# Antibody mutations against a DUF4469 domain-containing protein

The target, a DUF4469 domain-containing protein from Bacteroidia: MAISQNPLTGKMSGTVGNFVTSTHRGQNIVRSKAFNPKDANSEAQQKHRNLFRMLSEEYVSLASVVKNGFPARPRVQTPYNAFMAINIPNAVDKSGSVPVIDYSKMVISKGSLVRVNLLGAELSVEGVTIRYQPQSHIPGASEDDEVVAVLKTQEGAVYVASKLRGSAEADEFLIAFPDASAERVLYAYLLVLSADRNSVSQSVYVSVT

The starting antibody Fv, numbered sequentially along each chain: VH: QVQLQESGPGLVAPSQSLSITCTVSGFSLTDYAVNWVRQPPGKGLEWLGMIDDDGETVYNSALKSRLSISKDNSKSQVFLKMNSLHTDDTARYYCARQTFKGFDYWGQGTTVTVSS VL: DIVLTQSPASLSASVGETVTITCRASGNVENLLAWYQQKQGKSPQLLVYYANMLEDGVPSRFSGSGSGTQYSLKINSLQPDDFGSYYCQHYYDLITFGGGTKLEIK

All structures and effects here come from computational prediction, and real binding may differ.

## Contacts of CDR-L2 and CDR-H3

The first candidate carries light-chain p.Tyr50Ile, and its predicted binding is far weaker than that of its parent, the starting design. The CDR-L2 tyrosine lies against Phe52, Met84 and Ile88 on the target's helices. With the smaller isoleucine, no reliable pose emerges, so this parent may depend on the ring's reach across that hydrophobic patch.

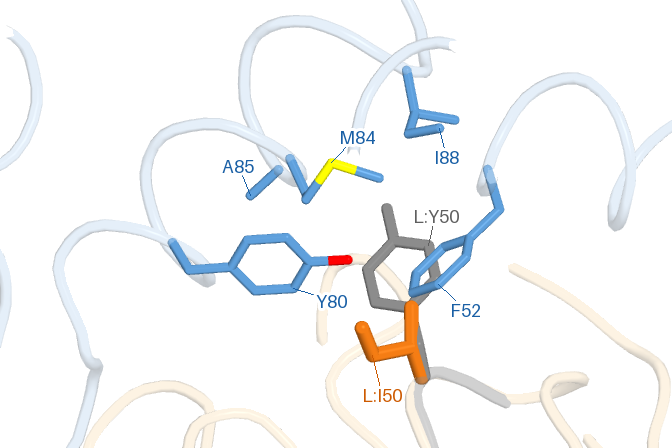
Light-chain p.Tyr50Ile overlaid on the parent's pose near target Phe52, Met84 and Ile88, with the old side chain gray, the new one orange and target residues blue. Each close-up shows one of several predicted models, with close polar atoms joined by dashes; a bond that most other predictions lack is treated as absent in the text.

Heavy-chain p.Phe100Pro with light-chain p.Tyr49Arg/p.Asn52Ser leaves predicted binding about the same. Proline in CDR-H3 gives up target Met12 but retains the packing on Tyr80 and the backbone hydrogen bond to Asn81. Both new light-chain residues only graze the target, while light-chain Leu54 reaches target Gln45 in a shifted pose. Gains and losses may balance, and the parent stays.

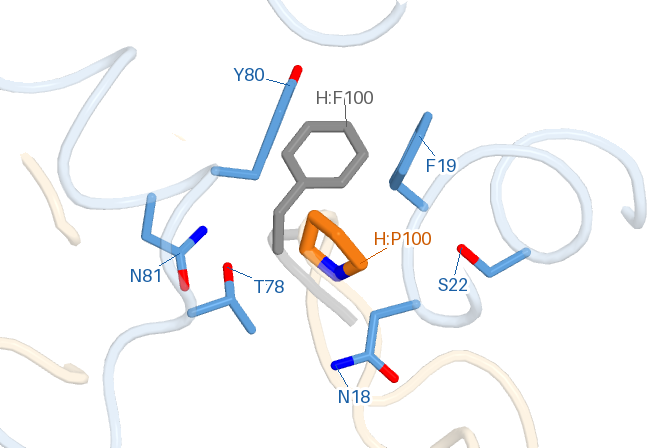
Heavy-chain p.Phe100Pro near target Thr78, Tyr80 and Asn81, with the old binder overlaid on the new pose.

Predicted binding weakens with heavy-chain p.Tyr32Val/p.Tyr105Lys and light-chain p.Tyr92Phe. Valine loses the CDR-H1 tyrosine's contact with target Thr9 and Gly10, and heavy-chain Val58 slips off target Val76. Heavy-chain position 105 has no steady contact either way. Light-chain Phe92 keeps the hydrogen bond to target Gln77, which comes from the backbone and needs no hydroxyl. The lost packing is a plausible cause.

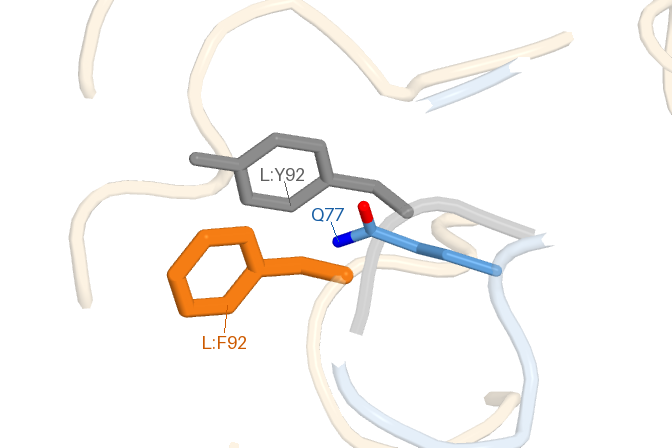
Light-chain p.Tyr92Phe beside target Gln77.

Combining heavy-chain p.Phe100Tyr with light-chain p.Asn52Met/p.Leu94Thr makes predicted binding stronger. The longer, less polar methionine keeps contact with target His48 and adds Phe52. As the pose shifts, the backbones of light-chain Met52 and Leu54 both hydrogen-bond to target Gln45. Heavy-chain Tyr100 holds target Tyr80 and Asn81 but leaves Met12, and light-chain position 94 still only brushes target Val76. The closer fit of CDR-L2 may explain the gain, though no mutation is tested alone. This candidate becomes the parent.

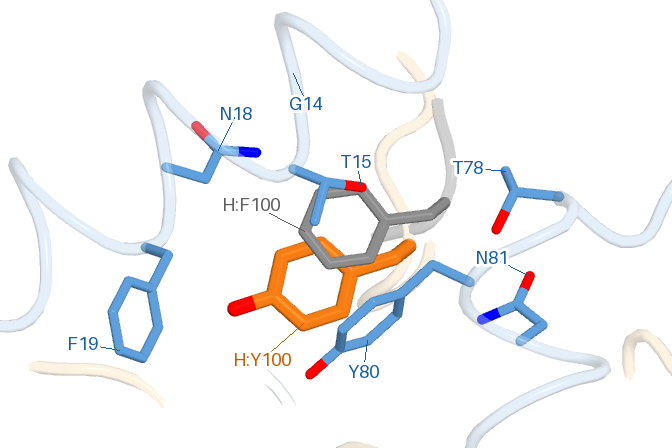
Heavy-chain p.Phe100Tyr among target Thr15, Thr78, Tyr80 and Asn81.

Light-chain p.Asp56Ile has no appreciable effect on predicted binding and is not kept. Neither side chain at this CDR-L2 position touches the target steadily, so the added hydrophobic surface seems to have nothing to pack against.

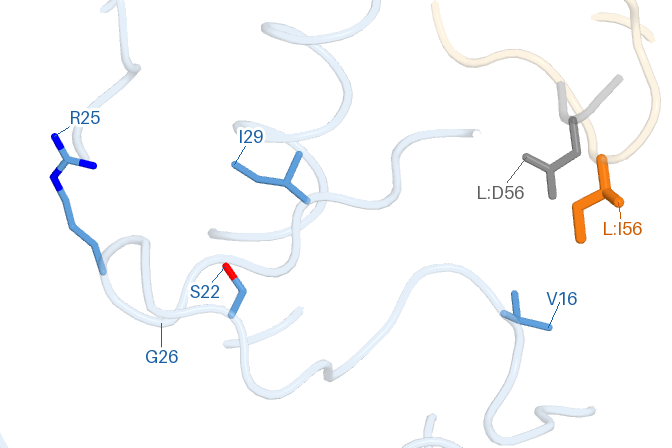
Light-chain p.Asp56Ile with target Val16, Ser22, Arg25 and Ile29.

## Around the target's Arg75 to Gln77 loop

Heavy-chain p.Glu56Asp gives weaker predicted binding. In CDR-H2, glutamate packs against target Arg75, whereas the shorter aspartate forms a salt bridge with it. The pose moves, and light-chain Met52 loses target Phe52 while light-chain Tyr49 regains it. Heavy-chain Asp52 already pairs with that arginine in the starting design, so another salt bridge may add too little to offset the rearrangement.

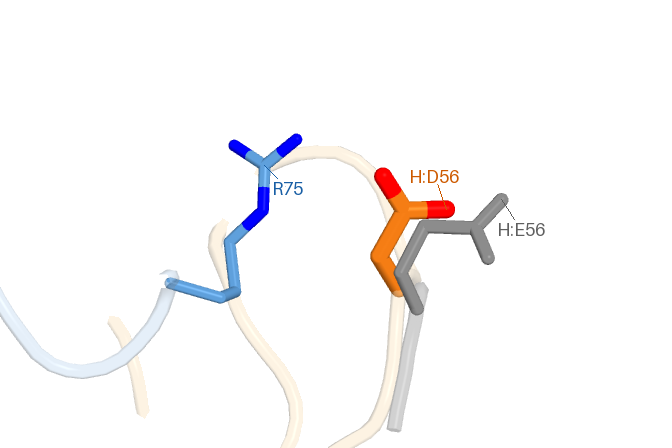
Heavy-chain p.Glu56Asp beside target Arg75.

With light-chain p.Leu32Arg/p.Met53Gly/p.Asp93Glu, predicted binding holds roughly steady. Arginine in CDR-L1 preserves leucine's packing on target Gln77 and Asn81 and adds a hydrogen bond to Gln77. Glycine surrenders most of methionine's contact with target His48, Arg49 and Phe52, while Glu93 remains peripheral. Elsewhere, backbone hydrogen bonds to target Gln45 and Asn81 disappear as light-chain Tyr49 gains packing. These exchanges may cancel, and the parent is retained.

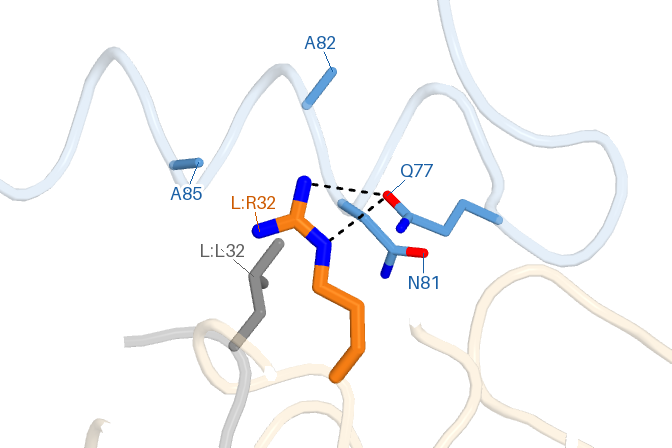
Light-chain p.Leu32Arg near target Gln77, Asn81 and Ala85.

The candidate with heavy-chain p.Thr99Leu and light-chain p.Leu32Phe/p.Asp56Leu is predicted to bind far more weakly. It has no dependable pose. Of the replaced residues, only light-chain Leu32 has steady contacts, with target Gln77 and Asn81. A rigid ring may fit poorly there, although the bulkier leucine in CDR-H3 could also be responsible.

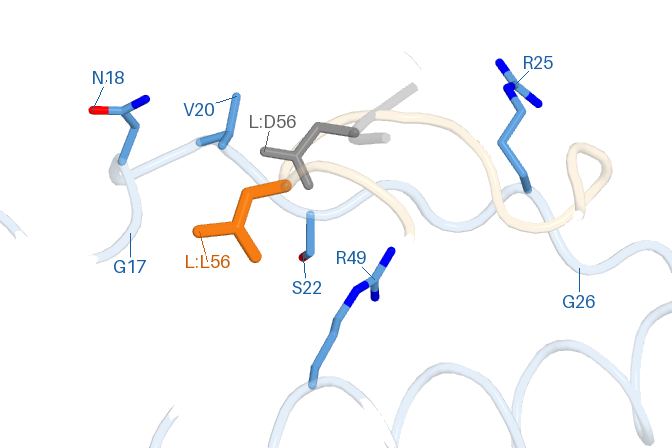
Light-chain p.Asp56Leu with target Asn18, Val20, Arg25 and Arg49.

For heavy-chain p.Val58Leu/p.Lys101Ala with light-chain p.Leu32Asn, predicted binding is much weaker. The parent's heavy-chain Val58 rests on target Arg75 and its light-chain Leu32 on target Gln77 and Asn81, while heavy-chain Lys101 has no steady partner. Altering two packing residues at once may unseat the target loop, but the pose is too uncertain to tell.

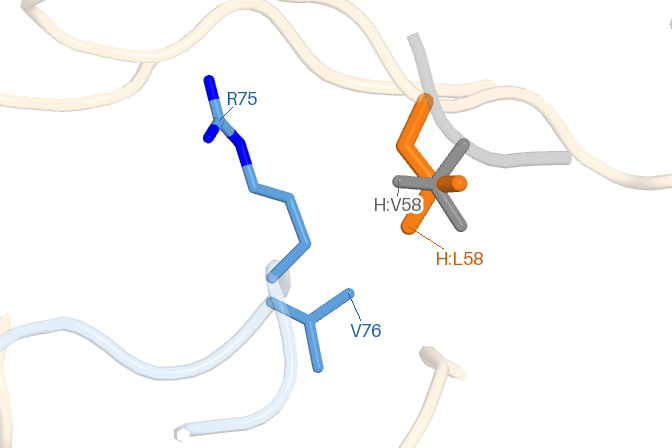
Heavy-chain p.Val58Leu beside target Arg75 and Val76.

## The helical surface around Phe52 and Tyr80

Light-chain p.Tyr50Ile, made on the current parent, strengthens predicted binding. Here the tyrosine touches target Phe52 and Ile88, whereas isoleucine settles against Phe52, Tyr80 and Met84. The pose adjusts so that light-chain Glu30 and Asn31 reach target Ala85 and Ile88, and heavy-chain Tyr100 reaches target Thr78. CDR-L2 gives up some contacts with target Gln45, His48 and Arg49.

The same mutation is very costly in the starting design. The three mutations adopted since then may place the loop where a compact, branched side chain fits better than a ring. This candidate is the new parent.

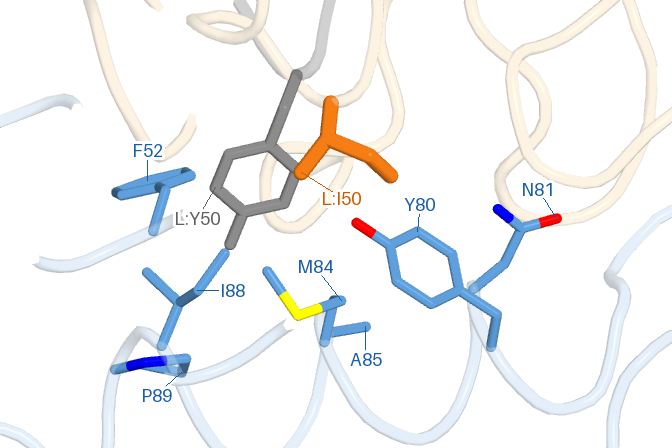
Light-chain p.Tyr50Ile among target Phe52, Tyr80, Met84 and Ile88.

Predicted binding is essentially unchanged by light-chain p.Asp93Glu. Both acids only skim target Pro74 and Val76 from CDR-L3, so the extra methylene appears to offer nothing, and aspartate stays.

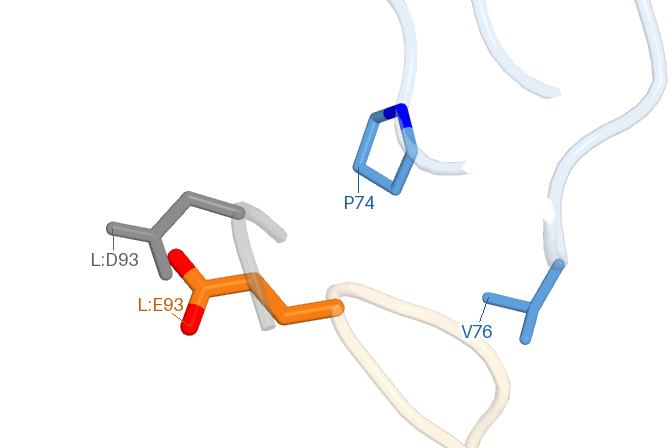
Light-chain p.Asp93Glu near target Pro74 and Val76.

Heavy-chain p.Asp53Gly/p.Tyr100Glu with light-chain p.Asp93Pro makes predicted binding far weaker. No convincing pose is found. The parent's heavy-chain Tyr100 packs against target Asn6, Thr78 and Tyr80, and its backbone bonds to Asn81, while the two aspartates make little or no contact. Placing a charge at this packing site is a likely problem, but glycine and proline could also disturb their loops.

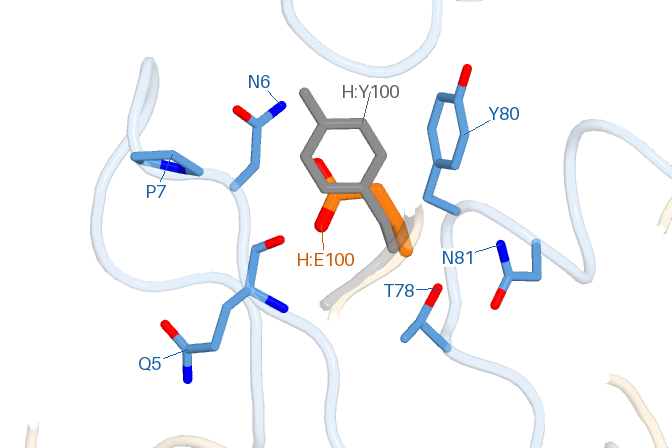
Heavy-chain p.Tyr100Glu overlaid on the parent's pose near target Asn6, Thr78, Tyr80 and Asn81.

Heavy-chain p.Thr99Gly together with light-chain p.Asn31Tyr/p.Tyr91Ser yields stronger predicted binding. The new CDR-L1 tyrosine spans target Phe52 and Ile88, where asparagine reaches only Ile88. Serine largely relinquishes target Asn81, and glycine, like threonine, only grazes target Thr78.

In the shifted pose, heavy-chain Trp47 and Val58 gain target Val76, and heavy-chain Gln98 packs on target Thr78. Heavy-chain Tyr100 loses its packing on that threonine and its bond to target Asn81. The two smaller residues may let the target loop sit deeper while the ring adds hydrophobic contact, but their shares cannot be separated. All three pass into the new parent.

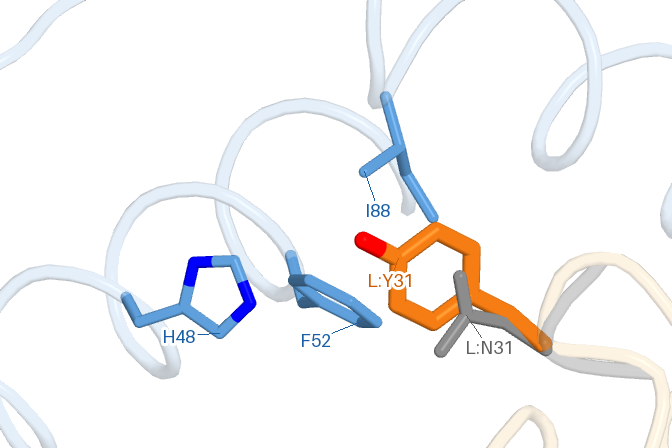
Light-chain p.Asn31Tyr near target His48, Phe52 and Ile88, with the old binder overlaid on the new pose.

## The heavy-chain loops and their light-chain neighbors

Heavy-chain p.Arg97Tyr with light-chain p.Tyr49Phe/p.Ser91Ala produces comparable predicted binding, so the parent stands. The framework phenylalanine packs on target Tyr80 just as tyrosine does, suggesting that the hydroxyl is dispensable. Alanine, like serine, lightly touches target Val76, Gln77 and Asn81, and heavy-chain position 97 has no steady contact in either form.

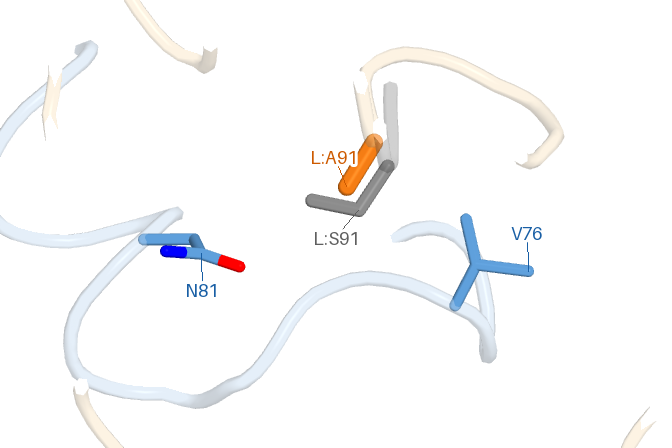
Light-chain p.Ser91Ala near target Val76 and Asn81.

After heavy-chain p.Asp53Ser, predicted binding is much the same, and the mutation is left behind. Neither residue at this CDR-H2 position engages the target steadily, which probably explains why the charge matters little.

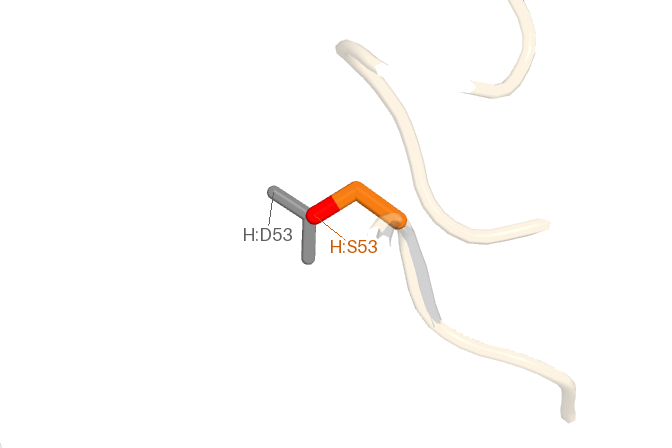
Heavy-chain p.Asp53Ser with the old binder overlaid on the new pose and no target residue close enough to draw.

Predicted binding becomes far weaker with heavy-chain p.Val58Tyr/p.Tyr100Phe and light-chain p.Tyr31Gly. Glycine abandons target Phe52 and Ile88, and heavy-chain Tyr58 keeps target Arg75 but loses Val76. Heavy-chain Phe100 retains target Tyr80 and a backbone bond to Thr78, yet no longer reaches Tyr59. The shifted pose also breaks the backbone bond from light-chain Gly64 to target Arg49. A new salt bridge between heavy-chain Asp53 and target Arg75 apparently cannot make up for these scattered losses.

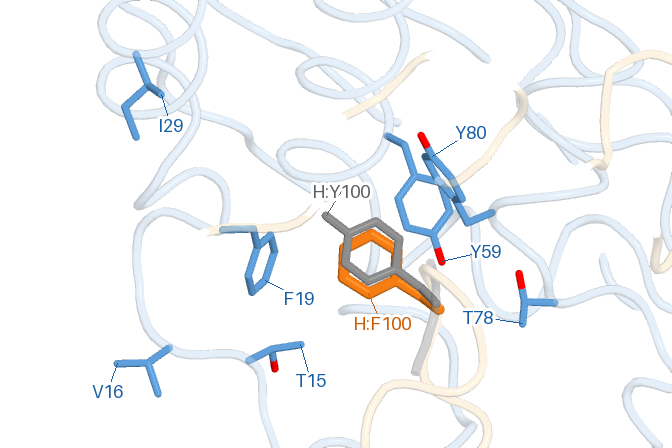
Heavy-chain p.Tyr100Phe among target Thr15, Tyr59, Thr78 and Tyr80.

## What the target wants from a binder

The best design carries heavy-chain p.Thr99Gly/p.Phe100Tyr and light-chain p.Asn31Tyr/p.Tyr50Ile/p.Asn52Met/p.Tyr91Ser/p.Leu94Thr. Its predicted binding is far stronger than the starting design's, and its interface is modelled with confidence.

Its sequence: VH: QVQLQESGPGLVAPSQSLSITCTVSGFSLTDYAVNWVRQPPGKGLEWLGMIDDDGETVYNSALKSRLSISKDNSKSQVFLKMNSLHTDDTARYYCARQGYKGFDYWGQGTTVTVSS VL: DIVLTQSPASLSASVGETVTITCRASGNVEYLLAWYQQKQGKSPQLLVYIAMMLEDGVPSRFSGSGSGTQYSLKINSLQPDDFGSYYCQHSYDTITFGGGTKLEIK

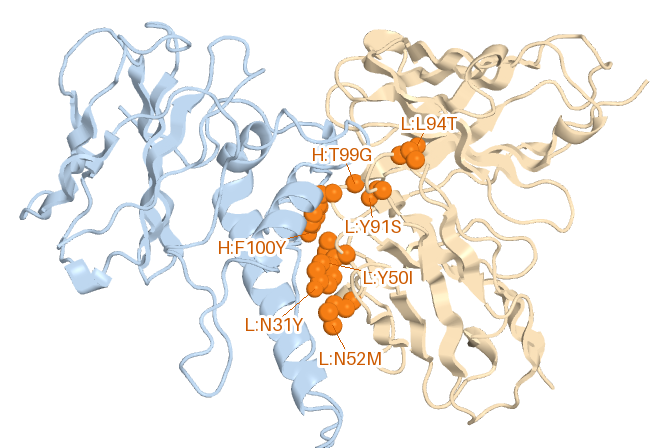
The whole final complex, with the target pale blue, the binder pale orange and side chains that differ from the start as orange spheres.

On the target's helices, the predictions favor hydrophobic coverage centered on Phe52 and Tyr80. Light-chain Tyr31 lays a ring across target Phe52 and Ile88, and light-chain Ile50 fits against target Phe52, Tyr80 and Met84, a benefit that depends on the surrounding sequence. Flexible light-chain Met52 and Met53 flank target Phe52. Target Tyr80 also meets a ring at light-chain position 49 and heavy-chain Tyr100, which extends to target Tyr59.

At the target's loop, the favored design pairs Arg75 with heavy-chain Asp52 and packs it against heavy-chain Glu56 and Val58. Target Val76 is surrounded by nonpolar heavy-chain Trp47, Met50 and Val58 and light-chain Ile95, and its backbone bonds to heavy-chain Gln98. Target Gln77 meets light-chain Leu32 and the backbone of light-chain Tyr92. Small residues at heavy-chain position 99 and light-chain position 91 accompany this arrangement.

The predictions argue against shortening heavy-chain Glu56 to aspartate, even for a salt bridge. On the less certain evidence of combined mutations, they also discourage enlarging heavy-chain Val58, placing an acid at heavy-chain position 100, removing the ring of light-chain Tyr31, or replacing light-chain Leu32 with phenylalanine or asparagine. Single changes at heavy-chain position 53 and light-chain positions 56 and 93 offer little, so the predictions favor refining the packing around target Phe52, Val76 and Tyr80.